Tuning a minibinder against a PPOX class F420-dependent oxidoreductase

The starting design is a 63-residue minibinder that lays two helices and their connecting loop against a PPOX class F420-dependent oxidoreductase from an Acidimicrobiia bacterium. All structures and binding effects here are computed, and none has been measured.

Target sequence: MLTDKARRLAEGANYAVVSSVLPSGQPQSHVMWVDTDGSDILINTLEGRQKLKNMEANPLVTITIINGTDFFDWVEIRGRVTSIEDGEAATAHIDKLSEQYFGGPFGGPRSPRAILRIKPERIVEHEPG

Starting binder: NEEEEEEQEERLEWLESLLELLEEQAKYYEEKGGNEDDPNPEEQDRMANAALLEAARKVYAAQ

The two are predicted to dock like this:
Amino acid sequence: MLTDKARRLAEGANYAVVSSVLPSGQPQSHVMWVDTDGSDILINTLEGRQKLKNMEANPLVTITIINGTDFFDWVEIRGRVTSIEDGEAATAHIDKLSEQYFGGPFGGPRSPRAILRIKPERIVEHEPG
Amino acid sequence: NEEEEEEQEERLEWLESLLELLEEQAKYYEEKGGNEDDPNPEEQDRMANAALLEAARKVYAAQ
Repeated sequence: MLTDKARRLAEGANYAVVSSVLPSGQPQSHVMWVDTDGSDILINTLEGRQKLKNMEANPLVTITIINGTDFFDWVEIRGRVTSIEDGEAATAHIDKLSEQYFGGPFGGPRSPRAILRIKPERIVEHEPG
Repeated sequence: NEEEEEEQEERLEWLESLLELLEEQAKYYEEKGGNEDDPNPEEQDRMANAALLEAARKVYAAQ
């Protein structure tokens, strides 16, 4: 389950790195936007991207979220993809993410997109000293 | 003391490694435009990477 800290970081305009597994077994990382519905982490990507192919083939995902105002305050969320949703919901979601991070509607390609829902399985928290 | 200096050096090394990675990724997004597996840079990724790179530069400069 999400901890209070992980939820707080996922709800703000912080910095996230999402790591997925390539067909070779090599981890691949992307800096991307994240949010949460309170229980799971949600991410959004265009269809056809390597990160989506990775997560369709191997659901294991690690997400690191760094506090935007204190880089030494961060969480590592280990989990797995439990659902992939496309269509109008995914289009609306990229705008929601854009409002959270950029403060306006998303200016890039709005479709076809997918929402990936990631269920947390283990959370490691790092506090600044 | 020595322990505090070692911790600061490790944080700086971590920041330098992060900056190097982010600058390499930013260059890739600007130069490539994509390939067969990832034919166009995803605008979300570019925006997120640029924001983190800018923030990391500020944190590093404040050290």

Helix 2 makes most of the contact. Its Gln44 hydrogen bonds to the backbone of target Trp33 and Asn44, its Met47 rests on target Trp33 and Phe102, and its Ala48 and Leu52 cover target Val31. Both helices meet target Phe71, while binder Glu42 and Asp45 form salt bridges with target Arg113 and Lys51, respectively. Each variant is built on and compared with the current lead, initially this design.

The first variant combines L22F and D38L. Leu22 in helix 1 only grazes target Val31, and Asp38 in the loop brushes target Arg49 and Gln50. The pair is predicted to bind far worse and is dropped. No reliable pose emerges to explain why, though removing a negative charge near an arginine or crowding the helices with a ring could each be costly.

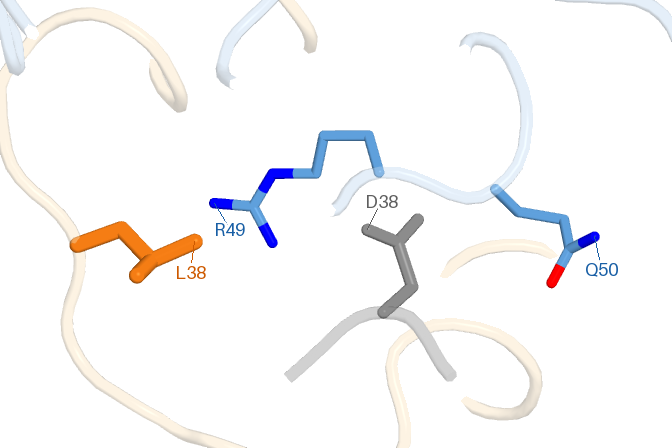
D38L overlaid on the lead's pose near target Arg49 and Gln50, with the old side chain in gray, the new one in orange and target residues in blue. Only one of the repeated predictions is pictured each time, with dashes for its possible hydrogen bonds; a bond that most other predictions lack is treated as absent in the text.

L52V changes the helix 2 leucine that sits against target Tyr15, Val31 and Phe71. It comes out behind in the prediction, so leucine stays. The model cannot place this variant with confidence, but valine is plausibly too short to span that hydrophobic patch.

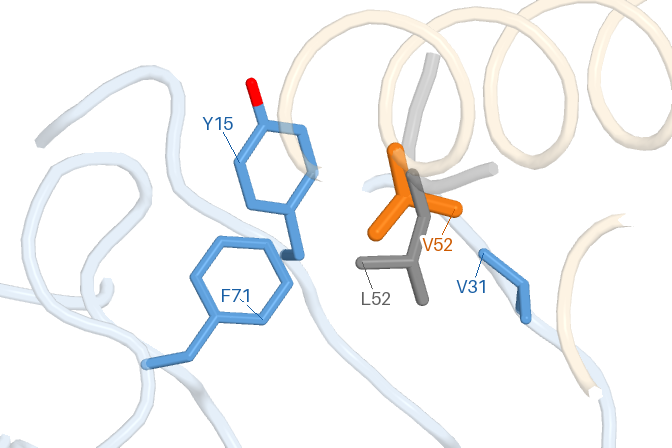
L52V beside target Tyr15, Val31 and Phe71.

V59W replaces a valine near the end of helix 2 that leans on target Phe71. Predicted binding is about the same, and the mutation is not kept. Tryptophan reaches target Thr69, Asp70 and Phe72 as well as Phe71, which suggests that extra contact at this edge is worth little.

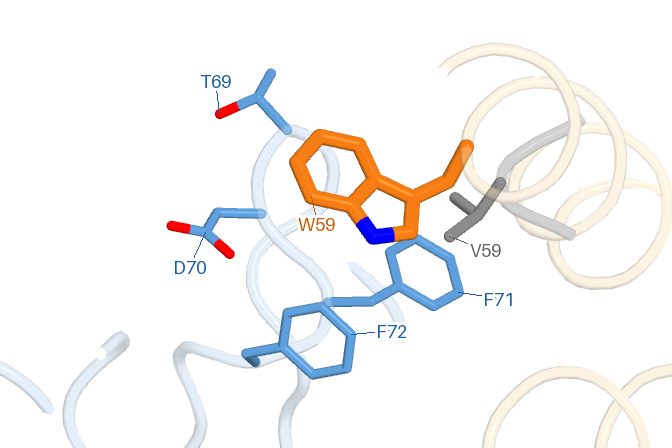
V59W with target Thr69, Asp70, Phe71 and Phe72.

N40Q and A56L come together. Binder Asn40 has a backbone hydrogen bond with target Arg49, and binder Ala56 touches target Phe71. The modelled interface holds roughly level, leaving the lead unchanged. Both new residues retain those contacts. The binder loop gains contacts with target Gln28, Arg49 and Gln50, while binder Trp14 and Leu18 lose target Phe71, so gains and losses may cancel.

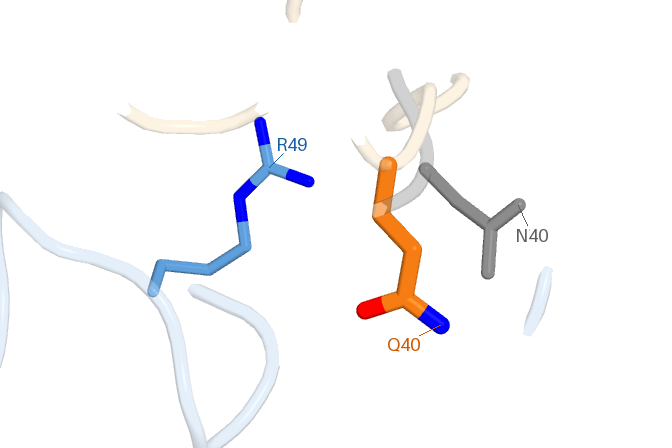
N40Q next to target Arg49.

D38M and A48M put methionines in place of the loop aspartate that skims target Arg49 and Gln50 and the helix 2 alanine that lies on target Val31 and Met32. By the model, this variant is far less likely to bind, and it is discarded. It has no dependable pose. Methionine may be too large for the alanine's space, although the loop mutation could also contribute.

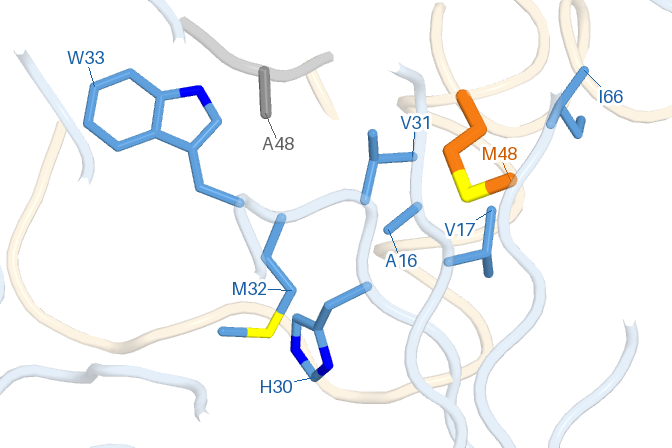
A48M overlaid on the lead's pose, among target residues including Val31, Met32 and Trp33.

In D37A with L52Y, the old loop aspartate has only a glancing contact with target Gln50, while the leucine covers target Tyr15, Val31 and Phe71. The combination falls far behind in the prediction and is set aside. Without a trustworthy pose, one can only suspect the cost of burying a tyrosine hydroxyl, or a change in the loop's shape.

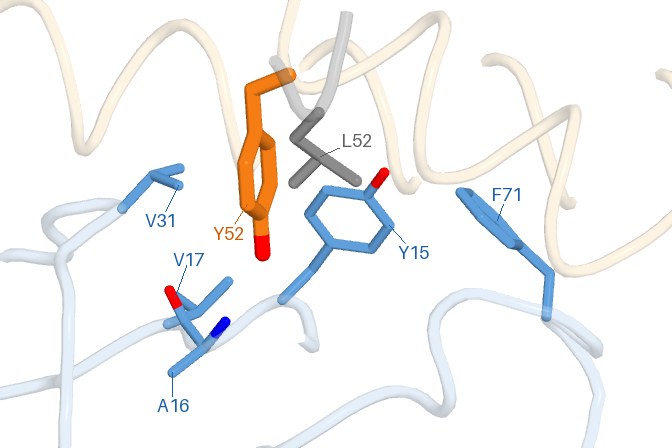
L52Y overlaid on the lead's pose near target Tyr15, Val17, Val31 and Phe71.

Next, L18I alters a helix 1 leucine resting on target Phe71, and P41R alters a loop proline just within reach of target Arg49. Predicted binding is much worse, so neither is retained. The binder's placement is uncertain. Two nearby arginines might repel, or the branching of isoleucine might suit the helix poorly.

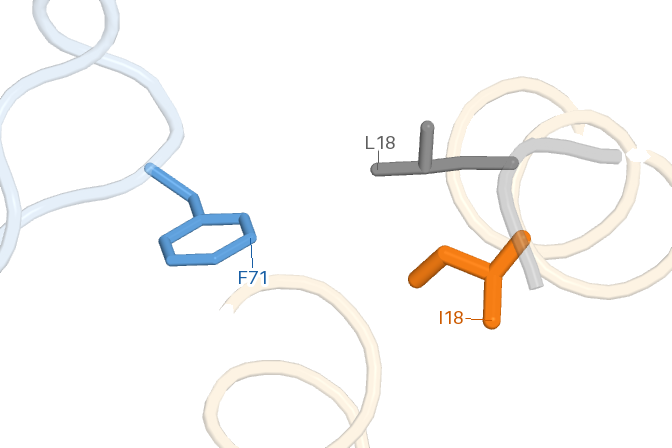
L18I overlaid on the lead's pose beside target Phe71.

P41V and A51R change two lightly engaged residues: the same proline by target Arg49, and a helix 2 alanine that grazes target Tyr15. The modelled interface improves greatly, and this becomes the current lead. Binder Arg51 hydrogen bonds to the backbone of target Ala13 and Asn14 and lies against target Ala13, Tyr15 and Phe102. In the binder loop, Val41 and Asp38 take over from Asn40 in backbone hydrogen bonding with target Arg49, Pro39 pairs its backbone with that of target Gln50, and Asn40 bonds to target Gln28. Arginine probably reaches carbonyls that alanine cannot, and replacing proline frees a backbone NH and may let the loop settle. The credit cannot be divided between them.

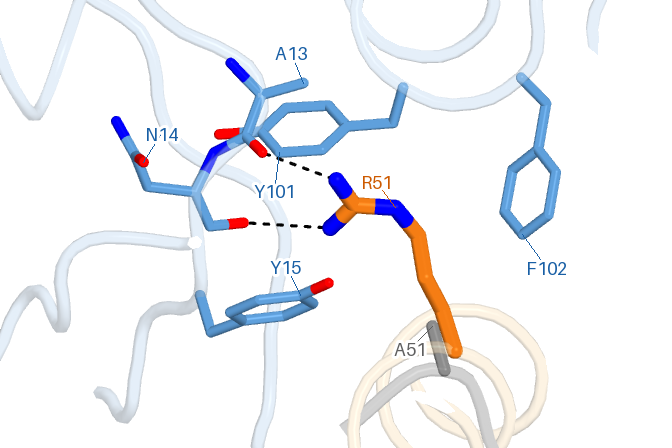
A51R with target Ala13, Asn14, Tyr15, Tyr101 and Phe102.

A48G removes the methyl group that, in this lead, nestles against target Val31, Met32 and Trp33. This single mutation is predicted to bind far worse, and alanine stays. No convincing pose is found. Glycine likely leaves a gap in the interface and also makes helix 2 less stable.

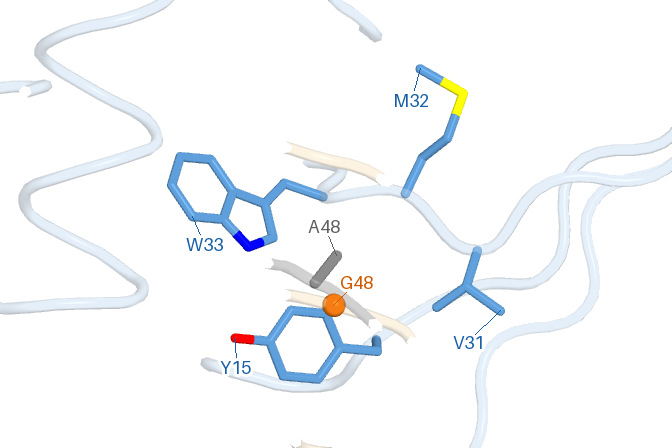
A48G with target Tyr15, Val31, Met32 and Trp33.

K32H swaps a helix 1 lysine that has no lasting contact with the target. The variant comes out ahead in the prediction and takes over as the current lead. Histidine makes no steady contact either. Elsewhere, binder Pro39 picks up target Arg49, and binder Glu42 loses a salt bridge to target Lys51. These shifts do not explain the gain.

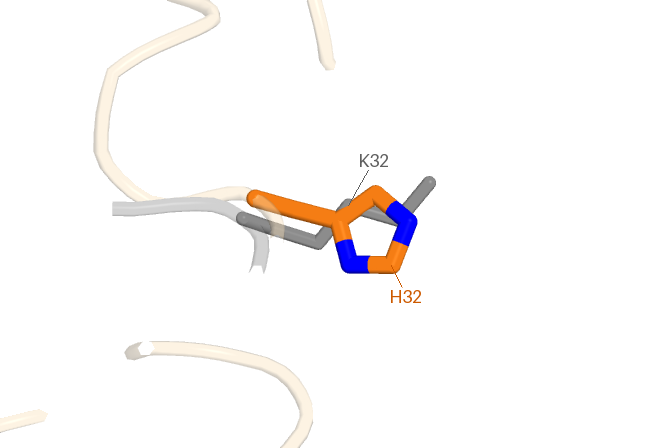
K32H, with no target residue close enough to be drawn.

L15A and M47V shorten two side chains: the leucine in helix 1 touches target Phe72, and the methionine in helix 2 lies among target Trp33, Phe102 and Phe106. The modelled interface deteriorates sharply, and the lead stands. Binder Ala15 has no persistent contact, Val47 scarcely reaches target Phe102, and new contacts from binder Trp14 and Leu18 do not compensate. Lost packing against aromatic rings at either site is the likely cause.

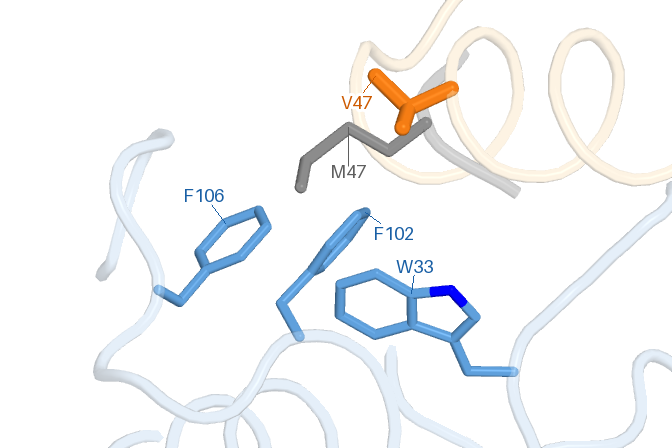
M47V among target Trp33, Phe102 and Phe106.

A56T modifies the helix 2 alanine next to target Phe71. The result is less likely to bind, by the model, and is not carried forward. Threonine still touches that ring, and binder Asn49 gains target Val31, but binder Arg51 loses target Phe102. Since leucine was tolerated here alongside N40Q, threonine's polarity or weak helix preference seems a better explanation than size.

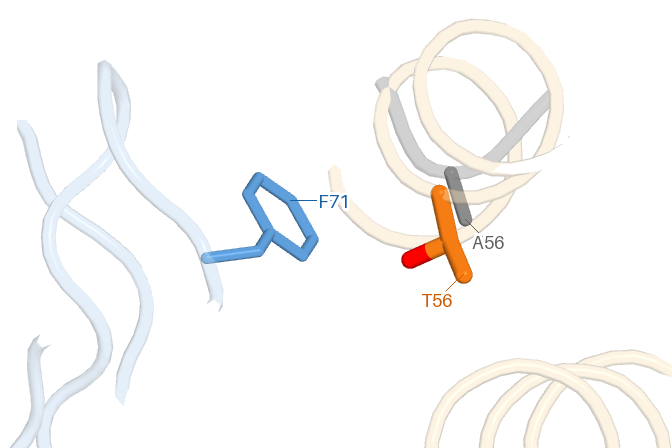
A56T beside target Phe71.

L18A trims the leucine on target Phe71, while A48S adds a hydroxyl to the alanine on target Val31 and Met32. Together they land far behind in the prediction and are dropped. Binder Ser48 keeps its packing and adds a hydrogen bond to target Trp33, but binder Ala18 loses touch with the target, and binder Pro39 and Gln44 lose some packing. The new bond may not repay the burial of a polar group, or the missing leucine may dominate.

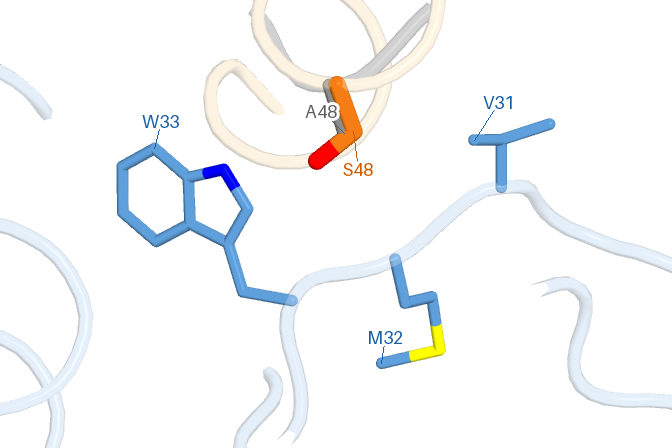
A48S with target Val31, Met32 and Trp33.

P39E is paired with L52Y. The loop proline lies against target Arg49 and Gln50, sharing a backbone hydrogen bond with the latter, and the leucine sits on target Tyr15, Val31 and Phe71. This variant is predicted to bind much worse and is rejected. Binder Glu39 keeps the backbone bond and gains a salt bridge to target Lys53, but gives up target Arg49. Binder Tyr52 meets the same partners as leucine. The contacts explain little, though a second large drop involving this tyrosine casts suspicion on it.

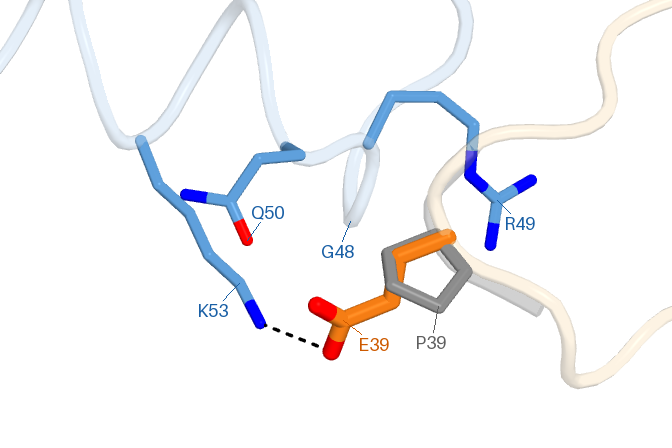
P39E with target Gly48, Arg49, Gln50 and Lys53.

R11K and L52F change the helix 1 arginine resting on target Phe72 and, again, the leucine on target Tyr15, Val31 and Phe71. By the model, the pair is more likely to bind, and it becomes the current lead. Both new residues keep those partners, while binder Ala48 gains target Trp33 and binder Pro39 loses target Arg49. Phenylalanine plausibly fills the patch more fully than leucine without tyrosine's hydroxyl, but its effect is not separated from that of R11K.

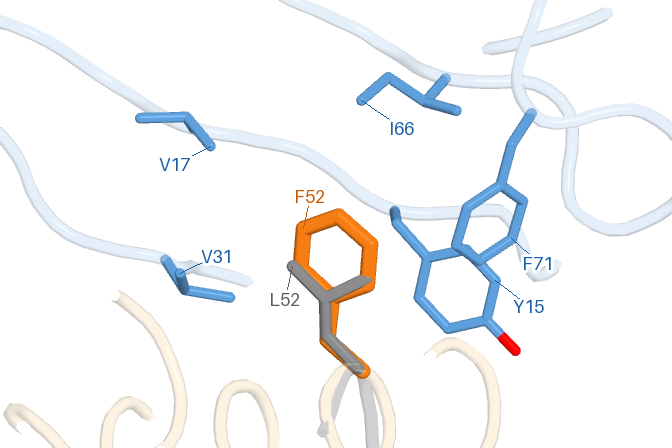
L52F among target Tyr15, Val17, Val31, Ile66 and Phe71.

E43I and A56F both fall in helix 2, where the glutamate lies along target Phe106 and Gly108 and the alanine now only brushes target Phe71. The modelled interface deteriorates badly, so neither is kept. Isoleucine retains the glutamate's partners and phenylalanine engages target Phe71, yet binder Leu18 and Ala55 lose that ring. The bulky newcomer may displace its neighbours, and the glutamate's charge may also matter.

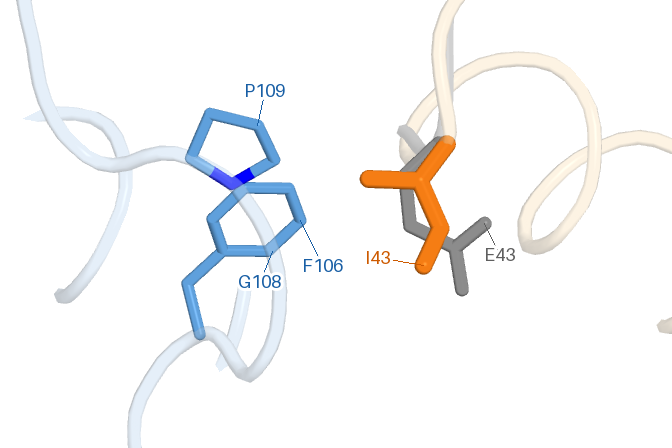
E43I near target Phe106, Gly108 and Pro109.

L22Y with M47I replaces the leucine at the fringe of target Val31 and the methionine among target Trp33, Phe102 and Phe106. The prediction puts this variant far behind, and the lead is unchanged. There is no reliable pose to inspect. Isoleucine may lack methionine's reach and flexibility, but both variants with a ring at binder position 22 fare poorly, so either mutation could be responsible.

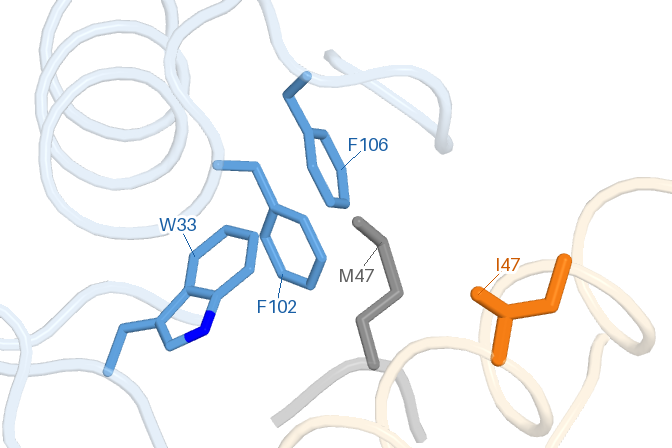
M47I overlaid on the lead's pose with target Trp33, Phe102 and Phe106.

K11Q and M47F change the lysine on target Phe72 and the same methionine on target Trp33, Phe102 and Phe106. The variant is far less likely to bind, by the model, and is not adopted. Binder Gln11 still touches target Phe72. Binder Phe47 keeps target Trp33 and Phe106 but misses Phe102, which binder Arg51 also loses, and binder Glu43 comes off target Phe106. A rigid ring probably fits this cluster less well than a flexible chain, though the charge removed by K11Q could count too.

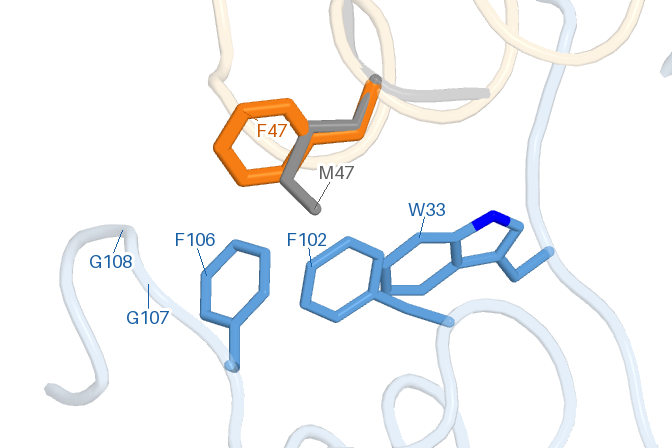
M47F with target Trp33, Phe102, Phe106, Gly107 and Gly108.

The best design overall carries R11K, K32H, P41V, A51R and L52F. It is predicted to bind far better than the start, and its interface is modelled with confidence.

Final sequence: NEEEEEEQEEKLEWLESLLELLEEQAKYYEEHGGNEDDPNVEEQDRMANARFLEAARKVYAAQ

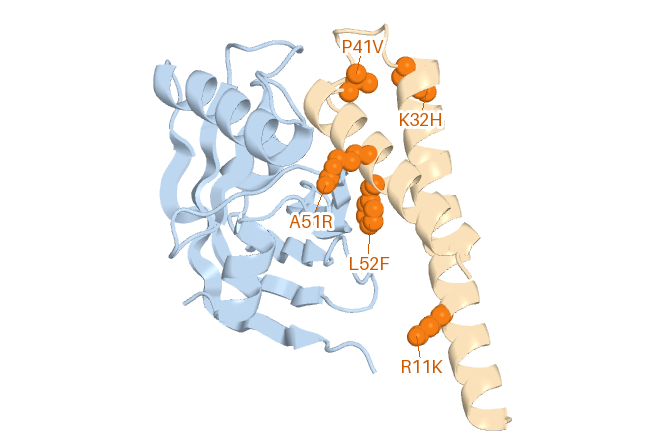
The whole final complex, with the target in pale blue, the binder in pale orange and the side chains that differ from the start as orange spheres.

For this target, the predictions favor a helix with closely fitted side chains. That means flexible methionine at binder position 47 among target Trp33, Phe102 and Phe106, alanine at 48 against target Val31, Met32 and Trp33, and a large nonpolar residue at 52, with phenylalanine in the best design. Binder Lys11, Trp14, Leu15, Leu18, Ala55 and Val59 complete the packing around target Phe71 and Phe72.

The favored designs surround this core with polar contacts. Binder Gln44 and Arg51 hydrogen bond to the target backbone, binder Glu42 and Asp45 pair with target Arg113 and Lys51, and the loop, with valine at 41, makes backbone hydrogen bonds with target Arg49 and Gln50. The largest predicted gain comes from binder Val41 and Arg51 together. Binder Trp14, Glu42, Gln44 and Asp45 are never varied, so their roles rest on modelled contacts alone.

The predictions argue most directly against glycine at binder position 48, valine at 52 and threonine at 56, each tested alone. Paired mutations also caution against enlarging binder Ala48, replacing Met47 or Leu18, and placing tyrosine at 52 or a ring at 22. An added hydrogen bond, salt bridge or aromatic contact does not by itself mean better predicted binding, so check what the rest of the interface gives up for it.